Methylglyoxal synthase is a bacterial enzyme that converts dihydroxyacetone phosphate to methylglyoxal. The site considered here comprised its largely helical C-terminal segment and neighbouring loops, and the binder was a nanobody.

Target sequence: MNIALIAHDAKKKLMQNFCIAYRGILSKNDLYATGTTGRLIEEVTNLSVHKYLAGHLGGAQQLGAAIEHNEIDLVIFLRDPLTVKSHEPDVNNVMTLCDMHNIPVATNLASAELLIKSLDRGDLEWREMYK

Starting nanobody sequence: QVQLVESGGGLVQAGGSLRLSCAASGRTSDLAGMGWFRQAPGKEREFVAAISVRFGITYYADSVKGRFTISRDNAKNTVYLQMNSLKPEDTAVYYCAALALYRSSSGDRIRLYYWGQGTQVTVSS

In silico complex, binder last:
């Protein structure tokens, strides 16, 4: 399964902690992130992450294109609800692209935990009929 | 372990409608999805539509989106393809497909496709 890992700047440490906690599930899947987020994940884990450009340098658009072409199966987007920065990825745009293909999106840790466990049970495997 | 039987094919004029049915029998508890593929003479088999078993999520090829509707009757393990506004280029043998997913004893995920015999759809101009 192809998993996109996205975090606003204020949530990048939280993303690292999530990937440490769920390394066992994440290592069985293909991981995708913007360059900064991907590097930070690799710094604290032995996970291999496919890295796009940094988010503000076009990485968000590259990831958006992957979602739009139905290449991503699950999105974990740890957003900062209290900050709207112009250079950070827009959660509403990501959610719109995910809705086009019924791709599940988690915007917080509780949702991310539920979704990653659901993925590990095989709840998204029906998507293999398209691929 | 899974048998698929298609029905509802035939000859229809352009602009007409047909409804295909596919009944699944056997060990259907491991099915993750069901769908339809088609093959025109001299062409490769192409995807038409799919529906997920658990949530009924649908997906369509661009060439049929808006004209075809896939649905499923969970109680009967039957999937339907409602084909409206048919065009001569829709002429093909339509195959029902089912995807079963399970884990092997080693923990590997195994994908098994089951195919029906096919039903001919012919759209005359």
């Amino acid at each position: 399964m192809n998993i996109a890992l996205i975090a606003h700047d204020a949530k990048k440490k939280l993303m690292q902690n999530f990937c440490i906690a769920y390394r066992g599930i994440l290592s069985k899947n293909d991981l995708y992130a913007t360059g900064t987020t991907g590097r930070l994940i690799e710094e604290v884990t032995n996970l291999s992450v496919h890295k796009y450009l940094a988010g503000h340098l076009g990485g968000a658009q590259q990831l958006g294109a992957a979602i739009e072409h139905n290449e991503i199966d699950l999105v974990i987007f740890l957003r900062d609800p209290l900050t709207v920065k112009s250079h950070e990825p827009d959660v509403n745009n990501v959610m719109t692209l995910c809705d086009m293909h019924n791709i599940p999106v988690a915007t917080n840790l509780a949702s991310a935990e539920l979704l990653i466990k659901s993925l590990d049970r095989g709840d998204l495997e029906w998507r293999e009929m398209y691929k | 372990q899974v048998q698929l039987v298609e029905s509802g094919g035939g000859l229809v004029q352009a602009g007409g409608s047909l409804r295909l049915s596919c009944a699944a029998s056997g060990r259907t508890s491991d099915l993750a999805g069901m769908g339809w593929f088609r093959q025109a003479p001299g062409k490769e088999r192409e995807f038409v539509a799919a529906i997920s078993v658990r949530f009924g999520i649908t997906y369509y090829a661009d060439s049929v989106k808006g004209r075809f509707t896939i649905s499923r009757d969970n109680a009967k393990n039957t999937v339907y393809l409602q084909m409206n506004s048919l065009k001569p280029e829709d002429t093909a043998v339509y195959y029902c497909a089912a995807l079963a997913l399970y884990r092997s004893s080693s923990g590997d995920r195994i994908r098994l496709y089951y195919w029906g015999q096919g039903t001919q759809v012919t759209v005359s101009s």

All structures and binding outcomes were computed rather than measured. Residues were numbered sequentially along each chain, not by an antibody scheme. Every mutation was in the nanobody, and each mutant was compared with the parent, meaning the best design up to that point. The starting design could not be placed reliably on the target, so its residues had no assignable contacts.

The first mutant combined G to F at position 33 in CDR1 with S to V at position 52 in CDR2. In short, binding was likely worse, and the pair was dropped. Two small residues had gained hydrophobic bulk, but no dependable pose emerged to explain the loss.

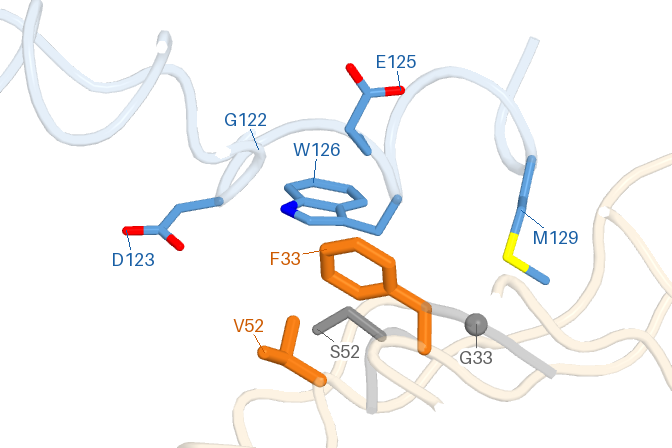
G to F at position 33 and S to V at position 52 with target E125, W126 and M129 (old side chains gray, new ones orange, target residues blue). These views use one predicted model apiece and draw its polar contacts as dashes; the description keeps to bonds found in a majority of the models.

S to G at position 52 was paired with L to G at position 99 in CDR3. Predicted affinity turned out lower, and the parent was kept. The binding mode remained unresolved, although glycines can both remove packing surface and make loops more costly to order.

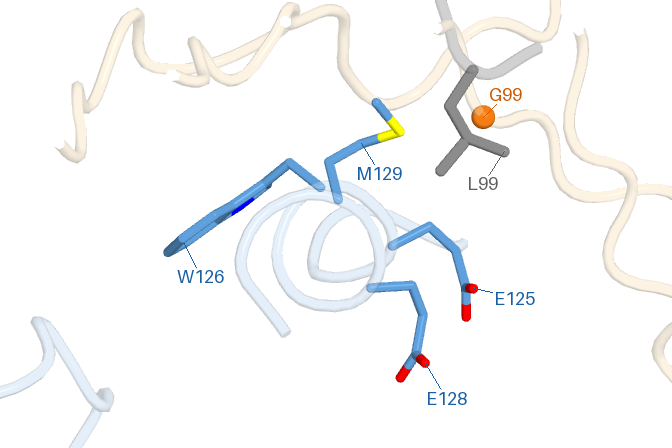
L to G at position 99, with target E125, W126, E128 and M129.

Within CDR1, G to L at position 33 was combined with M to L at position 34. The effect on binding was a probable impairment, and neither was retained. The pose was uncertain, and because position 34 usually faces the nanobody core, an internal effect was also possible.

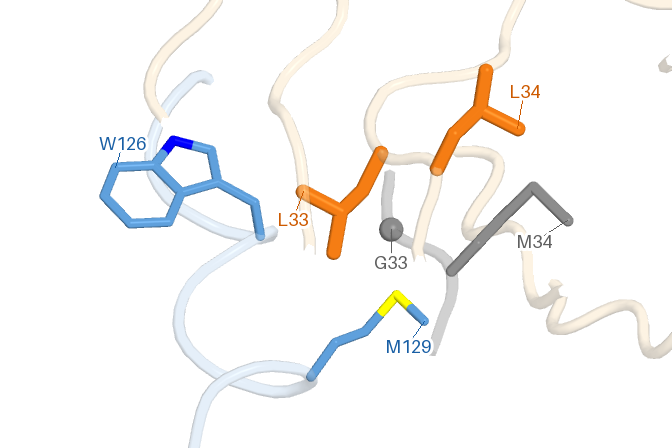
G to L at position 33 and M to L at position 34, with target W126 and M129.

G to L at position 33 was next joined by L to F at position 101 in CDR3. This form was predicted to grip the target less tightly and was discarded. No contacts could be trusted, but every mutant with a large residue at position 33 had so far fared poorly.

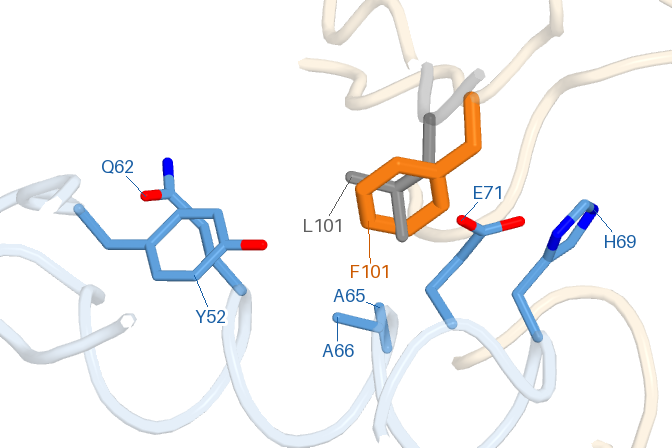
L to F at position 101, with the parent overlaid on the new pose and target Y52, Q62, H69 and E71 drawn.

L to G at position 101 removed a CDR3 side chain outright. Relative to the parent, this did essentially nothing to predicted binding, and it was not adopted. The complex was still poorly defined, and the leucine apparently contributed little in this background.

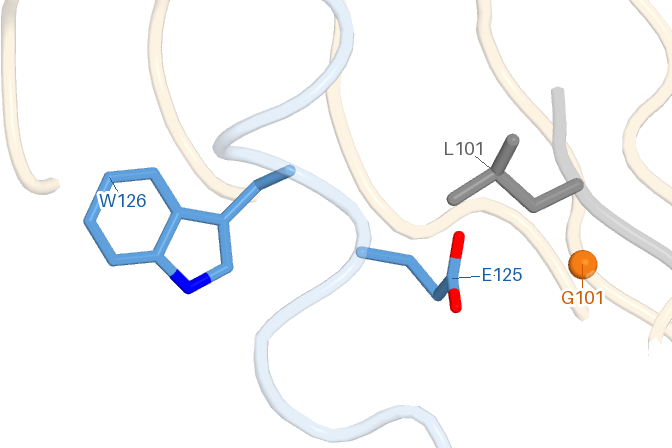
L to G at position 101, with target E125 and W126.

G to E at position 33 and M to I at position 34 placed an acid and a β-branched residue in CDR1. The verdict was likely worse binding, so the parent stood. Without a credible pose, the effects of charge, size and loop shape could not be separated.

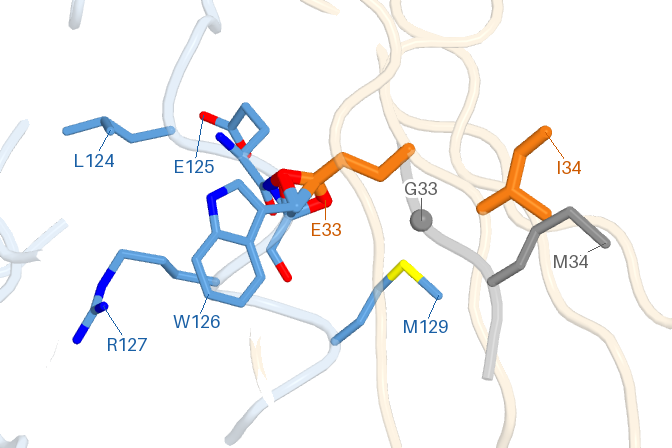
G to E at position 33 and M to I at position 34, with target E125, W126, R127 and M129.

In CDR3, R to N at position 109 accompanied Y to L at position 113. Computed affinity fell, and both were set aside. Losing either the positive charge or the aromatic ring might have been responsible, but the model was too uncertain to say.

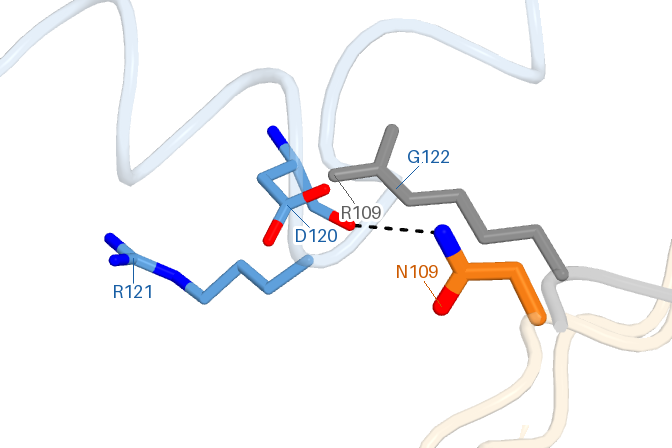
R to N at position 109, with the parent overlaid on the new pose and target D120, R121 and G122 drawn.

I to Q at position 57 exchanged a hydrophobic CDR2 side chain for a polar amide. This probably impaired binding and was not carried forward. Although no reliable contacts were available, the result suggested a preference for a nonpolar residue here.

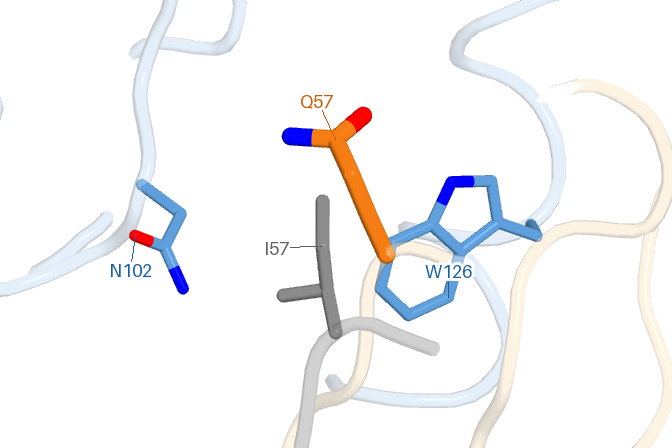
I to Q at position 57, with target N102 and W126.

R to Q at position 111 neutralized one charge in CDR3. The glutamine form was expected to hold the target less tightly, and arginine was retained. The placement stayed ambiguous, but weaker attraction to acidic target residues was a plausible cause.

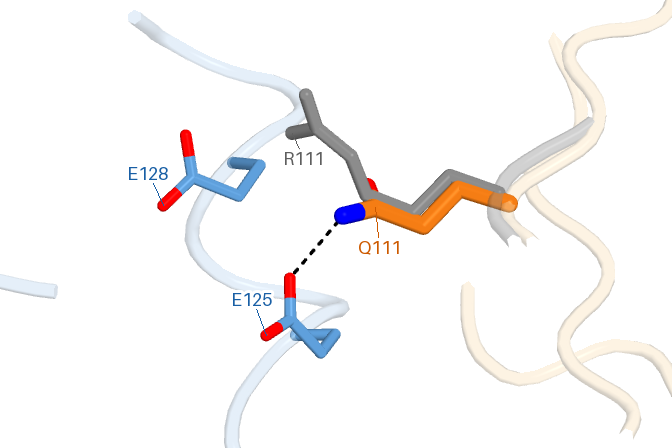
R to Q at position 111, with the parent overlaid on the new pose and target E125 and E128 drawn.

I to L at position 57 in CDR2 was tested with L to F at position 99 in CDR3. Together they reduced predicted binding and were dropped. Both positions remained hydrophobic, so shape or size may have mattered, although no trustworthy pose showed how.

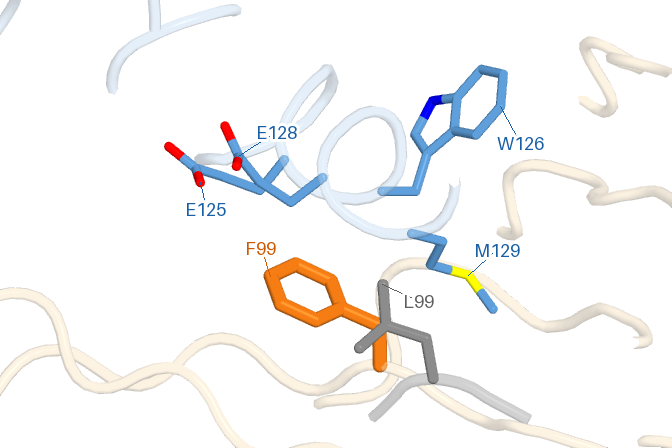
L to F at position 99, with target E125, W126, E128 and M129.

G to E at position 33 was then examined alone. Binding was likely worse, and glycine stayed. The contacts were again indeterminate, but glutamate was evidently unfavorable even without a mutation at position 34.

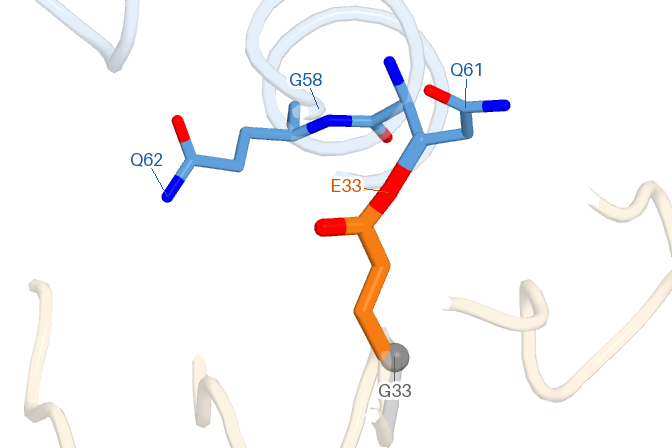
G to E at position 33, with the parent overlaid on the new pose and target G58, Q61 and Q62 drawn.

A to F at position 32 added an aromatic ring to CDR1. Modelled affinity came out lower, leaving the parent unchanged. The ring may have been too large, though no settled pose supported that inference.

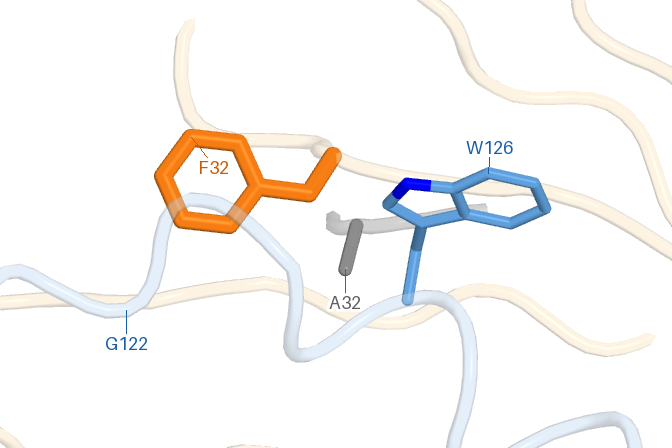
A to F at position 32, with target G122 and W126.

S to Q at position 52 in CDR2 was combined with Y to I at position 113 in CDR3. The pair was a probable setback for binding and was rejected. With the nanobody still not reliably placed, neither the longer polar side chain nor the lost ring could be singled out.

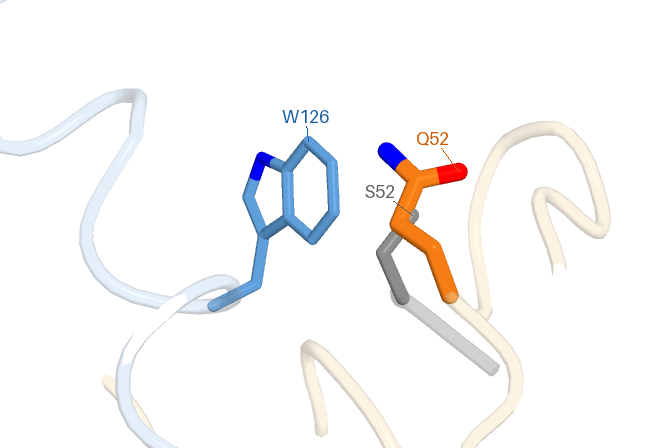
S to Q at position 52, with target W126.

A to V at position 32 added two methyl groups to a CDR1 residue with no assignable contacts. The valine form was predicted to grip the target more tightly and became the parent. The complex now had a credible pose, in which nanobody V32 rested against target W126. Since phenylalanine had done worse than alanine, valine probably offered enough nonpolar surface to reach the indole ring without crowding it.

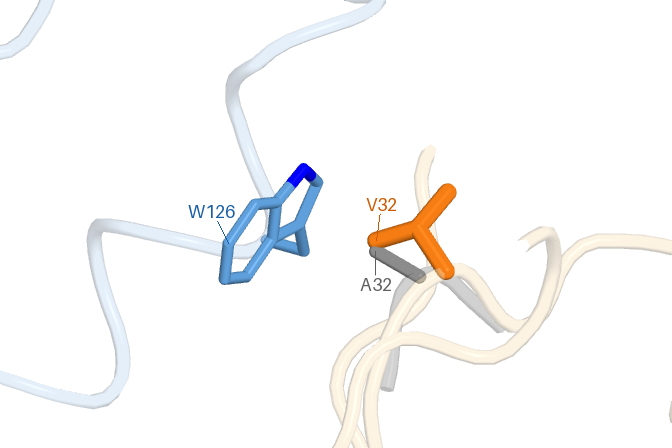
A to V at position 32, with target W126.

On the V32 parent, G to A at position 33 was paired with Y to H at position 59 in CDR2. Nanobody G33 had only grazed target W126 and M129, while nanobody Y59 lay against target N70 and Y130. The pair improved predicted binding, and both were carried forward. The new alanine packed against target W126 and M129. The histidine kept both of the tyrosine's contacts and added a hydrogen bond to target N70, although nanobody L99 lost its contact with target M129. A methyl group may have filled a small hydrophobic gap, and the imidazole may have suited the asparagine amide, but neither mutation was tested alone.

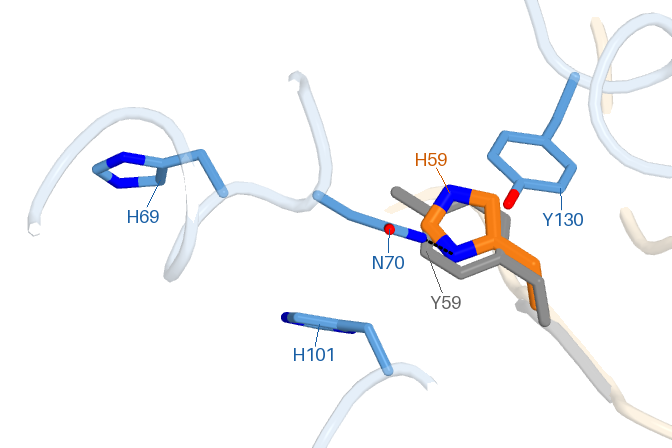
Y to H at position 59, with target H69, N70, H101 and Y130.

R to G at position 103 was combined with R to K at position 109, both in CDR3. Nanobody R103 had merely brushed target R121. Nanobody R109 had formed a salt bridge with target E125, hydrogen-bonded to the backbone of target D120, and packed against target D120 and G122. Overall, binding was likely unchanged, and the parent was kept. The glycine made no persistent contact, while the lysine packed against target E125 and preserved the salt bridge but not the arginine's other contacts. Elsewhere, nanobody A50 gained contact with target Y130, and nanobody Y113 lost its hydrogen bond to the target E128 backbone. These gains and losses may have roughly cancelled.

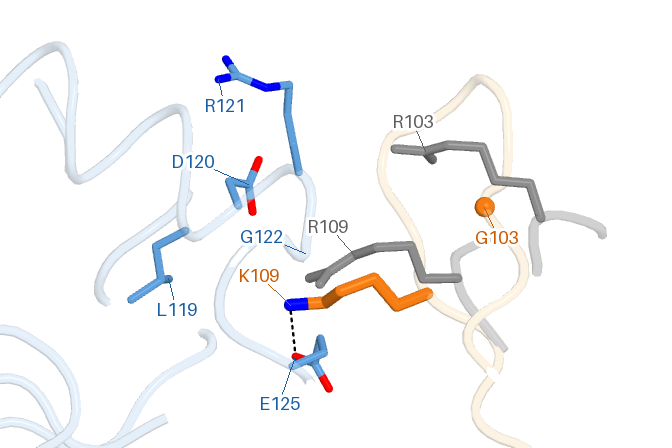
R to K at position 109 and R to G at position 103, with target D120, R121, G122 and E125.

R to L at position 109 was paired with Y to R at position 113, again in CDR3. In the parent, R109 engaged target D120, G122 and E125, while Y113 hydrogen-bonded to the target E128 backbone and lay against target M129. Predicted affinity turned out higher, and both mutations were retained. The leucine gave up the former contacts and packed against target R121. The new arginine preserved the tyrosine's interactions and added a hydrogen bond to the target K131 backbone. Nanobody A50, A97 and L99 also gained contacts with target Y130, M129 and E128, respectively.

Leucine may have suited the aliphatic part of target R121, and a long, flexible hydrogen-bond donor may have suited the backbone at the target's C terminus. This reading was consistent with the earlier losses involving asparagine at position 109 and leucine or isoleucine at position 113. All of those were double mutants too, so the credit could not be divided.

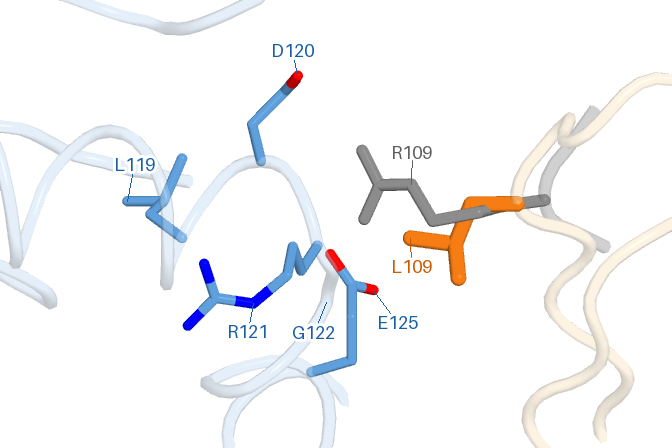
R to L at position 109, with target D120, R121, G122 and E125.

This mutant was the best design overall. It carried A to V at position 32, G to A at position 33, Y to H at position 59, R to L at position 109 and Y to R at position 113. Its predicted binding was far better than that of the starting design, and its interface was modelled with moderate confidence.

Final nanobody sequence: QVQLVESGGGLVQAGGSLRLSCAASGRTSDLVAMGWFRQAPGKEREFVAAISVRFGITHYADSVKGRFTISRDNAKNTVYLQMNSLKPEDTAVYYCAALALYRSSSGDLIRLRYWGQGTQVTVSS

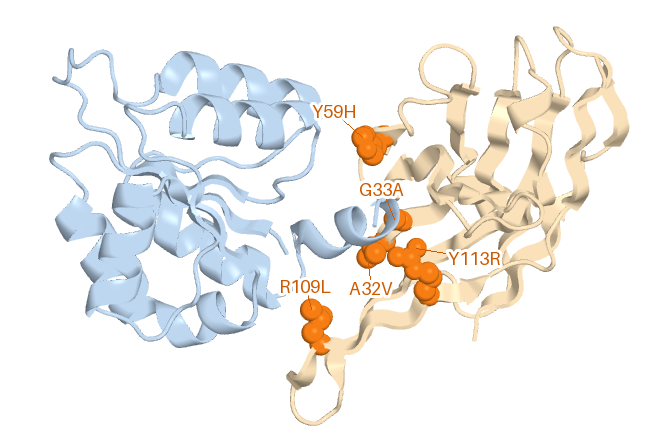
The whole final complex, with the target in pale blue, the nanobody in pale orange and the side chains that differ from the start as orange spheres.

Taken together, the predictions favored a binder that covered target W126, M129 and Y130 with closely fitting, mostly nonpolar side chains. Nanobody V32, A33, S52 and I57 surrounded the tryptophan, A33, A50 and A97 met the methionine, and F47, A50 and H59 met the tyrosine. Single mutants supported a compact hydrophobic residue at position 32 and isoleucine over glutamine at position 57.

Around this patch, the predictions favored a hydrogen-bonding residue at position 59 for target N70 and a long donor at position 113 for the backbone of target E128 and K131. They also favored arginine at position 111, which formed a salt bridge with target E125 in the final model. Leucine served at position 99 against target E128 and at position 109 against target R121. Nanobody L101 and R103 also touched the target, but mutants lacking either side chain had matched their earlier parents.

The clearest things to avoid, according to the models, were phenylalanine at position 32, glutamate at position 33 and glutamine at position 57 or 111. Evidence from double mutants also weighed, less firmly, against bulky residues at position 33, replacement of nanobody M34, S52 or L99, and purely aliphatic side chains at position 113.